# Substitutions in a minibinder against a bacterial guanylate cyclase domain

A protein surface that includes β-strands poses a double chemical problem: a binder has to satisfy polar backbone groups as it displaces water, and it has to fit its side chains among the hydrophobic and charged groups alongside. The target here, a bacterial guanylate cyclase domain-containing protein, presents such a site, bordered by helices and loops.

Target sequence: MHDNDHPKRKLTTILAADVVGYSRLMVEDEDGTHKTLKRCRDLFSRHIDQHEGRIFNMAGDSVLAEFSSTVEAVRYAIEIQEGLLALNEDPNLQPKMMFRIGINVGDVLVDGDDLFGDGVNIAARMESIAEAGGICISGSVYELVYNKLSFAFVDLGR

Starting minibinder, 82 residues: QRPYAILPGFDPETGRIRDKARMVRIFKEAFADLGLDPGLVDELMAPVYTAKEVRELVRRIDREFGVSPREMLRALMAAYAR

Computed backbone of the complex, before any changes:
Amino acid sequence: MHDNDHPKRKLTTILAADVVGYSRLMVEDEDGTHKTLKRCRDLFSRHIDQHEGRIFNMAGDSVLAEFSSTVEAVRYAIEIQEGLLALNEDPNLQPKMMFRIGINVGDVLVDGDDLFGDGVNIAARMESIAEAGGICISGSVYELVYNKLSFAFVDLGR
Amino acid sequence: QRPYAILPGFDPETGRIRDKARMVRIFKEAFADLGLDPGLVDELMAPVYTAKEVRELVRRIDREFGVSPREMLRALMAAYAR
């Protein structure tokens, strides 16, 4: 069945998130870490449709999502980080869990519900640069949003 | 791709600081972690209410104390995580 084996391309906004120190948390408290992660995953899932987004991969501690609007992807990331901080104030939810978030806009390859390619890889690189509880955006995202959202953007290029 | 970080604590529509007292506390913790006098923050932040003004403050801190925006961001984010 070769007719559907050739991936299509599109331009989209990619968000990548993962848990800081996930392996350590699992070693220290596997059951508590799984419980906290489930609550965090529910947060990511509950808010994404209202920002015109779709989670296309949620495996382990990782979340990958796409958005048709780059502005909405940034709004979502901020809302999520605020929601995650609020979850960490629940004394019954241990261990506490911090995410890093990266956002990029670029070309991706489509394979069913999955997306891959440079657009996804750059989002993952932005995520790896981000501080715990932070959001890092690529220059391409910055150019699309800096006139539309009133944030303190810090250039990390040096 | 040149990376940019987003500092938390602002209303995304207006750019205003959501909780000024909390952000003053966050800056004081960051100053202490960086070996700077936290008492300076009250004067530095007195006229600061918006994201644009915080960006200007971060640049002023770099100029006056030699703390790069990246170093300041790391310290602020560590304080937010507490």

Every structure and binding effect described here is predicted by computation, not measured.

In the starting model, binder residues 2 to 7 form backbone hydrogen bonds with the target segments I135 to G139 and A152 to L156. The binder's third and fourth helices meet the surface nearby. Each trial makes one substitution in the current lead, which is initially the starting design.

## Trial 1: A51I

A51I, in the binder's third helix, makes predicted binding much weaker. Isoleucine touches target F151 and A152 just as alanine does, but binder F10 and R55 both lose contact with target A152. The branched side chain may hold this part of the binder away from the target loop.

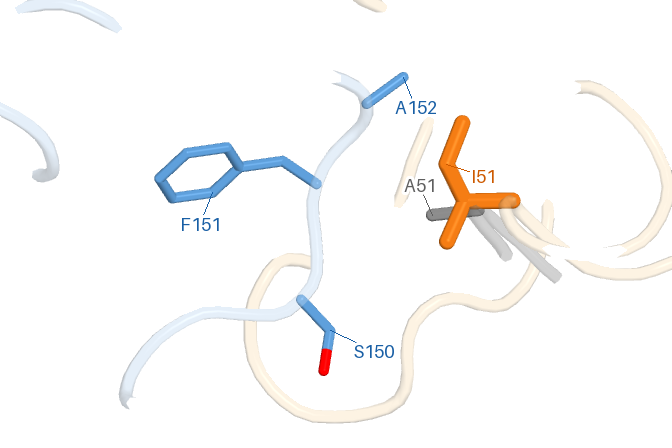
A51I beside target S150, F151 and A152, with the old side chain in gray, the new one in orange and target residues in blue. Throughout, dashed lines are the polar contacts of just the one model drawn; the text counts only contacts that most of the models share.

## Trial 2: R74M

With R74M in the fourth helix, the modelled interaction gets far weaker. Arginine lies against target E131 and forms a salt bridge with it. Methionine preserves the contact but has no charge, so the missing ion pair is the likely cause.

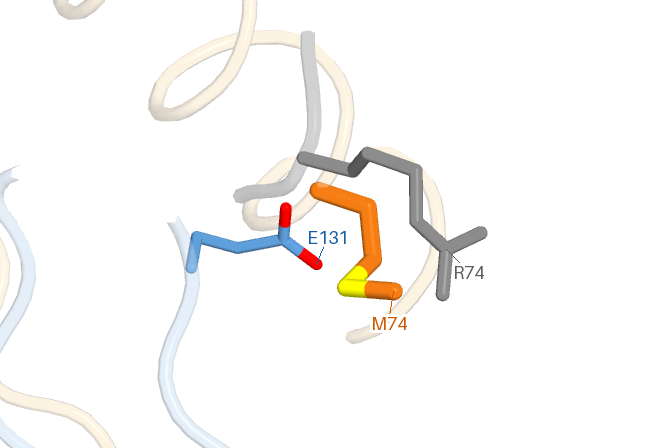
R74M beside target E131.

## Trial 3: I6Q

Predicted binding is weaker with I6Q, in the binder's strand. Isoleucine sits among target I135, F151 and F153. Glutamine keeps the backbone hydrogen bond to I135 and trades F151 for target I78, but its polar amide is probably a poor match for these hydrophobic neighbors.

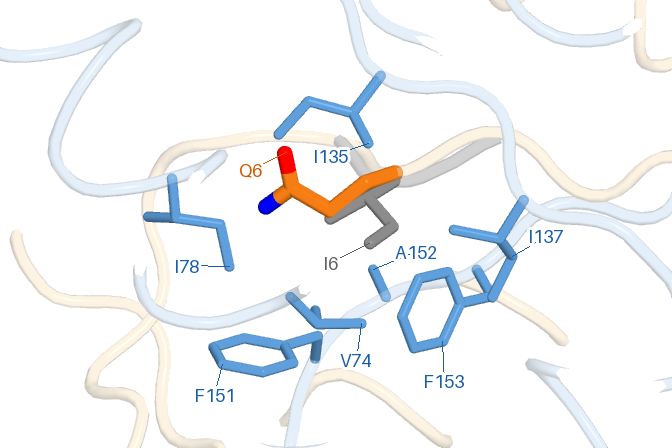
I6Q with target I78, I135, F151, F153 and nearby residues.

## Trial 4: L7D

L7D, just past the strand, leaves the modelled interaction much weaker. Leucine rests against target A152 and shares a backbone hydrogen bond with it. The aspartate variant cannot be placed reliably on the target, so its contacts are unknown, though a charge at a nonpolar contact is a plausible liability.

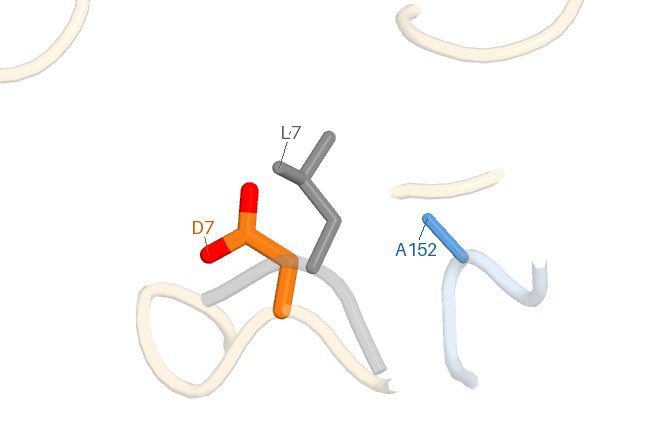
L7D beside target A152.

## Trial 5: Y80E

Y80E, in the fourth helix, leaves predicted binding about the same. Tyrosine only grazes target L85, whereas glutamate makes fuller contact, and binder L7 also reaches target V154. These additions bring no clear benefit, and the current lead keeps tyrosine.

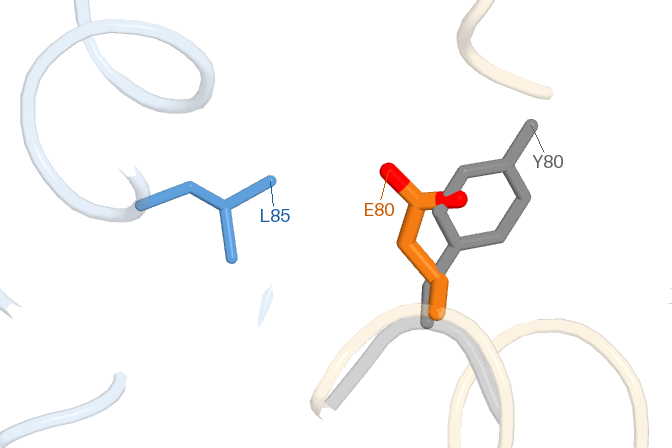
Y80E beside target L85.

## Trial 6: A5L

The modelled interaction gets far weaker with A5L, in the strand. Leucine retains alanine's backbone hydrogen bond to target V154 and its contact with target L156, and the binder even gains contacts elsewhere. The contacts do not explain the loss; the larger side chain may strain the strand pairing.

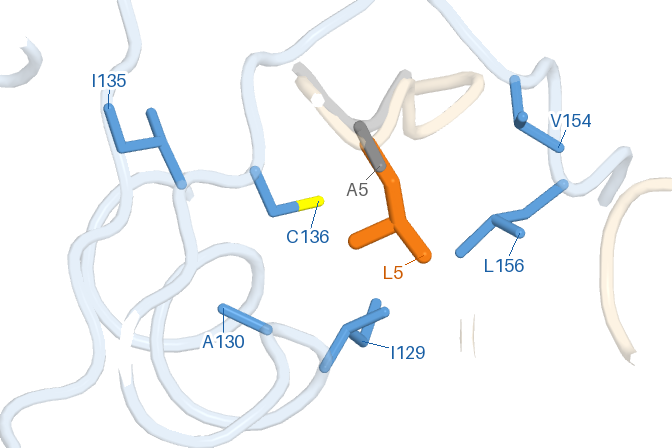
A5L with target I129, A130, I135, C136, V154 and L156.

## Trial 7: Y80R

Predicted binding is essentially unchanged by Y80R, which is not carried forward. Like tyrosine, arginine only brushes target L85. Since aromatic, acidic and basic side chains fare alike, binder position 80 seems peripheral.

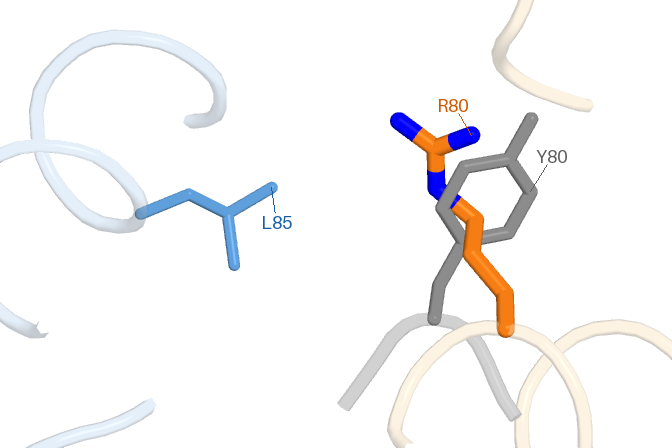
Y80R beside target L85.

## Trial 8: A5Y

A5Y makes the modelled interaction weaker. Tyrosine keeps alanine's contacts, extends to target A130, E131 and G134, and hydrogen bonds to the E131 backbone. Accommodating the ring presumably costs more than these contacts return, although they may explain why it fares less badly than leucine.

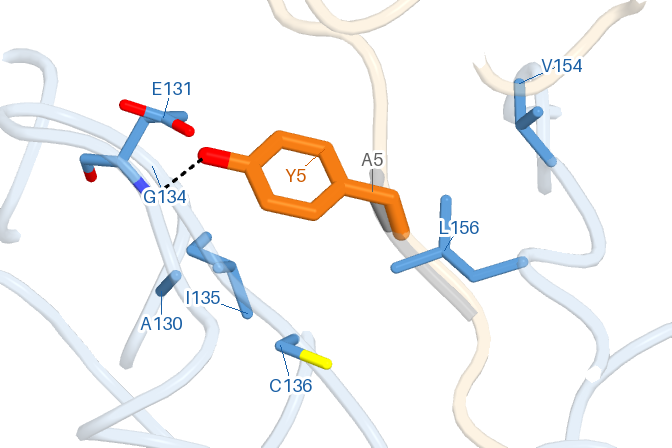
A5Y with target A130, E131, G134, V154, L156 and nearby residues.

## Trial 9: A5V

With A5V, predicted binding is weaker. Valine makes the same contacts with target V154 and L156 as alanine, so they offer no explanation. Valine generally suits β-strands, which points to local fit as the likelier problem. The starting design remains the current lead.

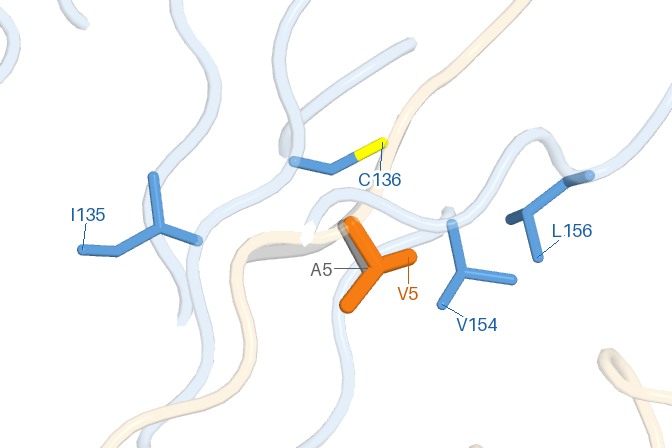
A5V with target I135, C136, V154 and L156.

## Trial 10: A81L

A81L, near the end of the fourth helix, makes predicted binding stronger. Alanine scarcely reaches target M98, while leucine settles against both M98 and target A132, probably burying more nonpolar surface. Elsewhere, binder Y4 gains contact with target F153 and binder R55 hydrogen bonds to target Y142, while binder L7 loses its packing against target A152. This variant becomes the current lead.

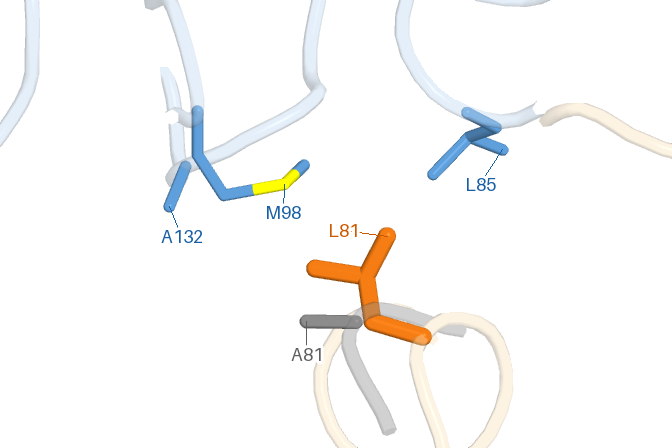
A81L with target L85, M98 and A132.

## Trial 11: Y4Q

The modelled interaction gets weaker when Y4Q is made in the strand. Glutamine keeps the backbone hydrogen bond to target I137 and still touches I137, Y142 and D155, but gives up tyrosine's contacts with target G139, F153 and V154. Binder Q1 also loses its hold on target I122, S138 and G139. A flexible, polar side chain seems to cover this patch less well than a ring.

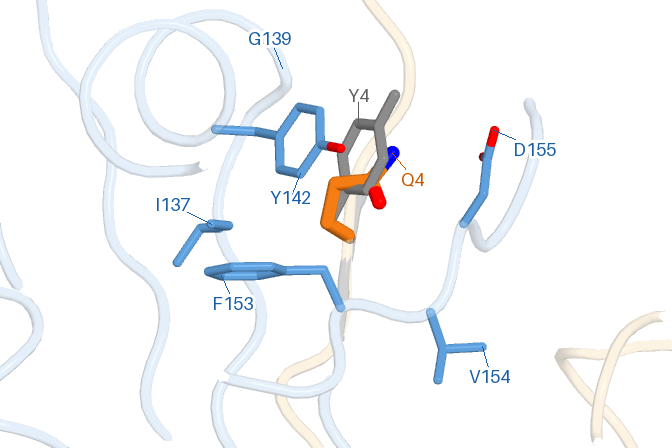
Y4Q with target I137, G139, Y142, F153, V154 and D155.

## Trial 12: R2K

R2K, just before the strand, has little effect on predicted binding. Lysine reproduces arginine's salt bridge with target D155 and its backbone hydrogen bond with target G139, suggesting that either positive side chain serves. The current lead keeps arginine.

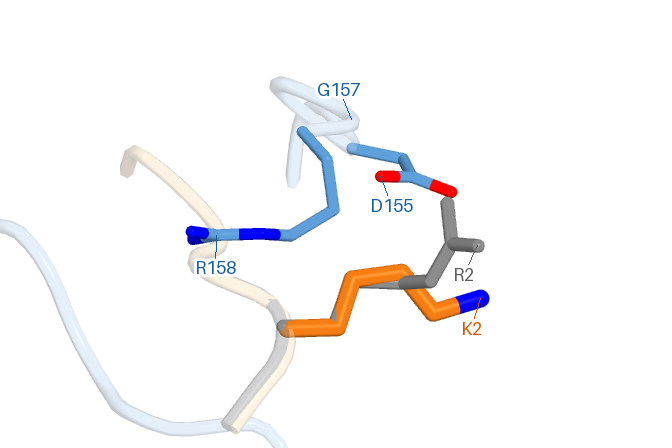
R2K with target D155, G157 and R158.

## Trial 13: A5I

Predicted binding is far weaker with A5I. Contacts with target V154 and L156 persist, while binder R55 loses its hydrogen bond to target Y142, which hardly accounts for so large a change. Every replacement tried for binder A5 does worse, suggesting a tight space best suited to alanine, although the penalty does not simply follow size.

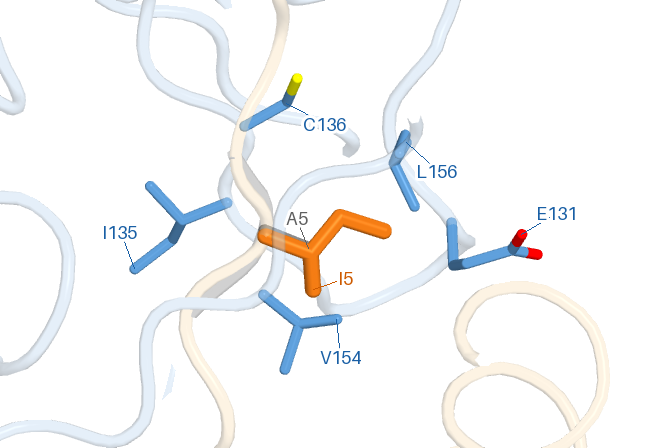
A5I with target E131, I135, C136, V154 and L156.

## Trial 14: M77Q

M77Q, in the fourth helix, makes the modelled interaction much weaker. Both side chains lie against target E131, and glutamine adds a hydrogen bond to the backbone of target G133, so the contacts alone do not explain the result. Removing water from the amide may cost more than that bond repays.

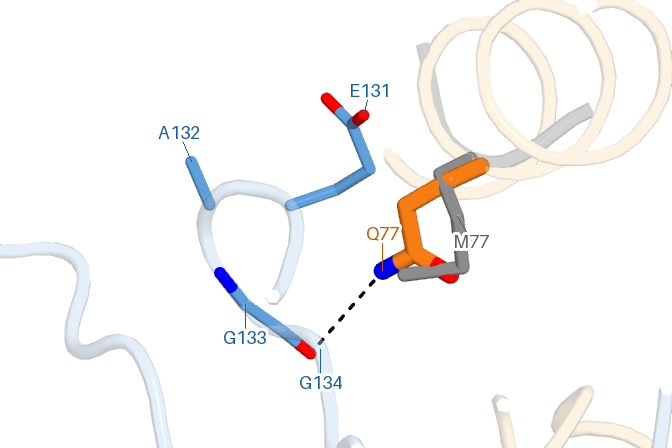
M77Q with target E131, A132, G133 and G134.

## Trial 15: R55E

With R55E in the third helix, the modelled interaction gets stronger. Glutamate gives up arginine's hydrogen bond to target Y142, still touches target F153 and hydrogen bonds to its backbone, and adds contact with target A152. Binder L73 also comes against target E131 and L156. The shorter side chain may let the helices seat better, though length and charge change together here. The current lead now carries both A81L and R55E.

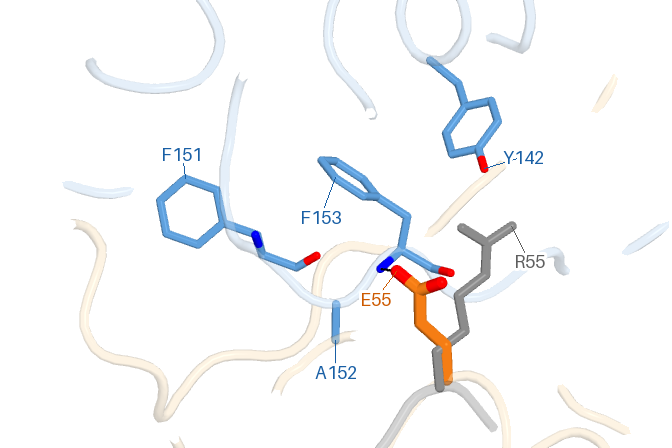
R55E with target Y142, F151, A152 and F153.

## Trial 16: A51I

A51I, now made alongside R55E and A81L, leaves predicted binding far weaker. Isoleucine adds target S150 to alanine's contacts with F151 and A152, but binder I6 no longer touches target F151, and binder E55 loses its packing against target F153. As in trial 1, extra bulk here appears to displace neighboring contacts.

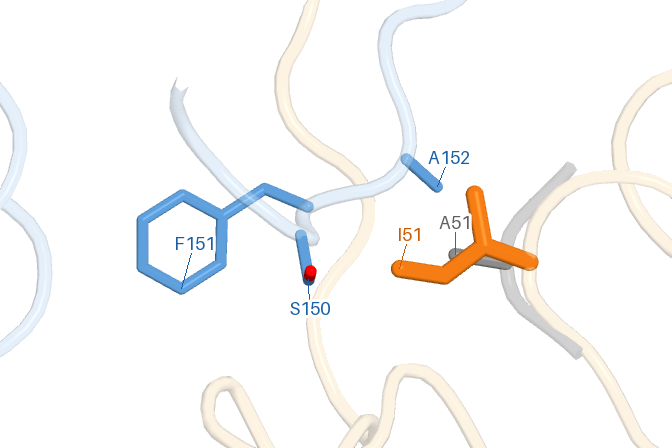
A51I with target S150, F151 and A152.

## Trial 17: Y4I

The modelled interaction stays about level with Y4I. Isoleucine loses contact with target G139 but keeps I137, Y142, F153 and D155, along with the backbone hydrogen bond, and binder R2 gains a salt bridge with target E143. Set beside Y4Q, this suggests that hydrophobic bulk matters more here than aromaticity. The current lead keeps tyrosine.

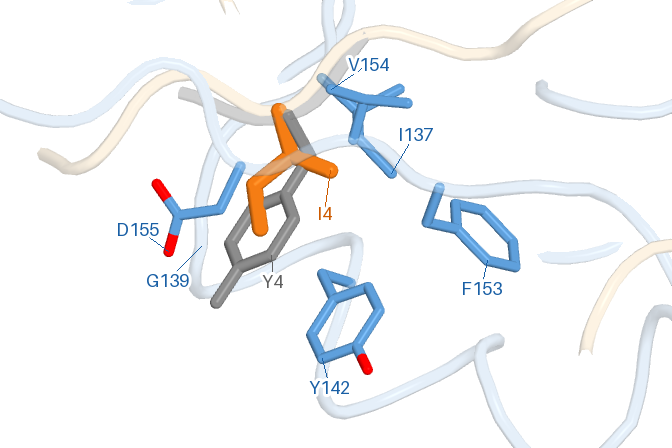
Y4I with target I137, G139, Y142, F153, V154 and D155.

## The final design and what this target wants

The best design is the one from trial 15, carrying R55E and A81L. Its predicted binding is far stronger than that of the starting design, and its interface is modelled with confidence.

Final sequence: QRPYAILPGFDPETGRIRDKARMVRIFKEAFADLGLDPGLVDELMAPVYTAKEVEELVRRIDREFGVSPREMLRALMAAYLR

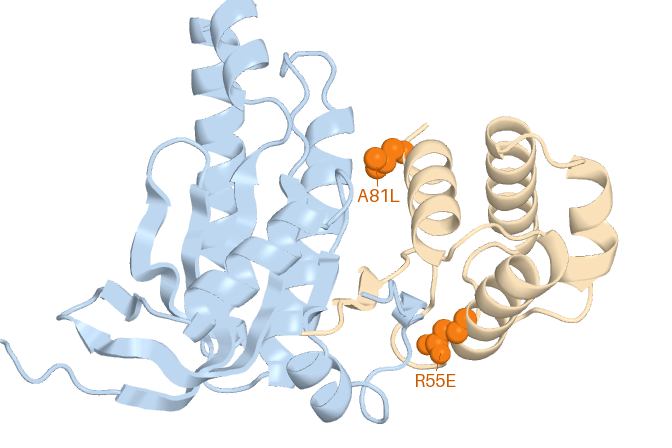
The final complex, with the target in pale blue, the binder in pale orange, and binder E55 and L81 as orange spheres.

The predictions favor a binder whose residues 2 to 7 pair with the target backbone. Along this stretch, arginine and lysine both suit position 2, opposite target D155. The preferred side chains beyond it are tyrosine or isoleucine at 4, alanine at 5, and hydrophobic residues at 6 and 7.

In the binder's third helix, the models favor a small alanine at 51, against target F151 and A152, and glutamate over arginine at 55. In the fourth, they favor a positive charge at 74 to pair with target E131, nonpolar methionine at 77, and leucine at 81 to reach target M98 and A132. Binder position 80 tolerates either charge.

The changes to avoid, because predicted binding weakens, are enlarging binder A5 or A51, putting glutamine at 4, 6 or 77, putting aspartate at 7, and removing the charge at 74. Added bulk appears to help where there is nonpolar surface just out of reach, and to hurt where a small side chain already fits closely.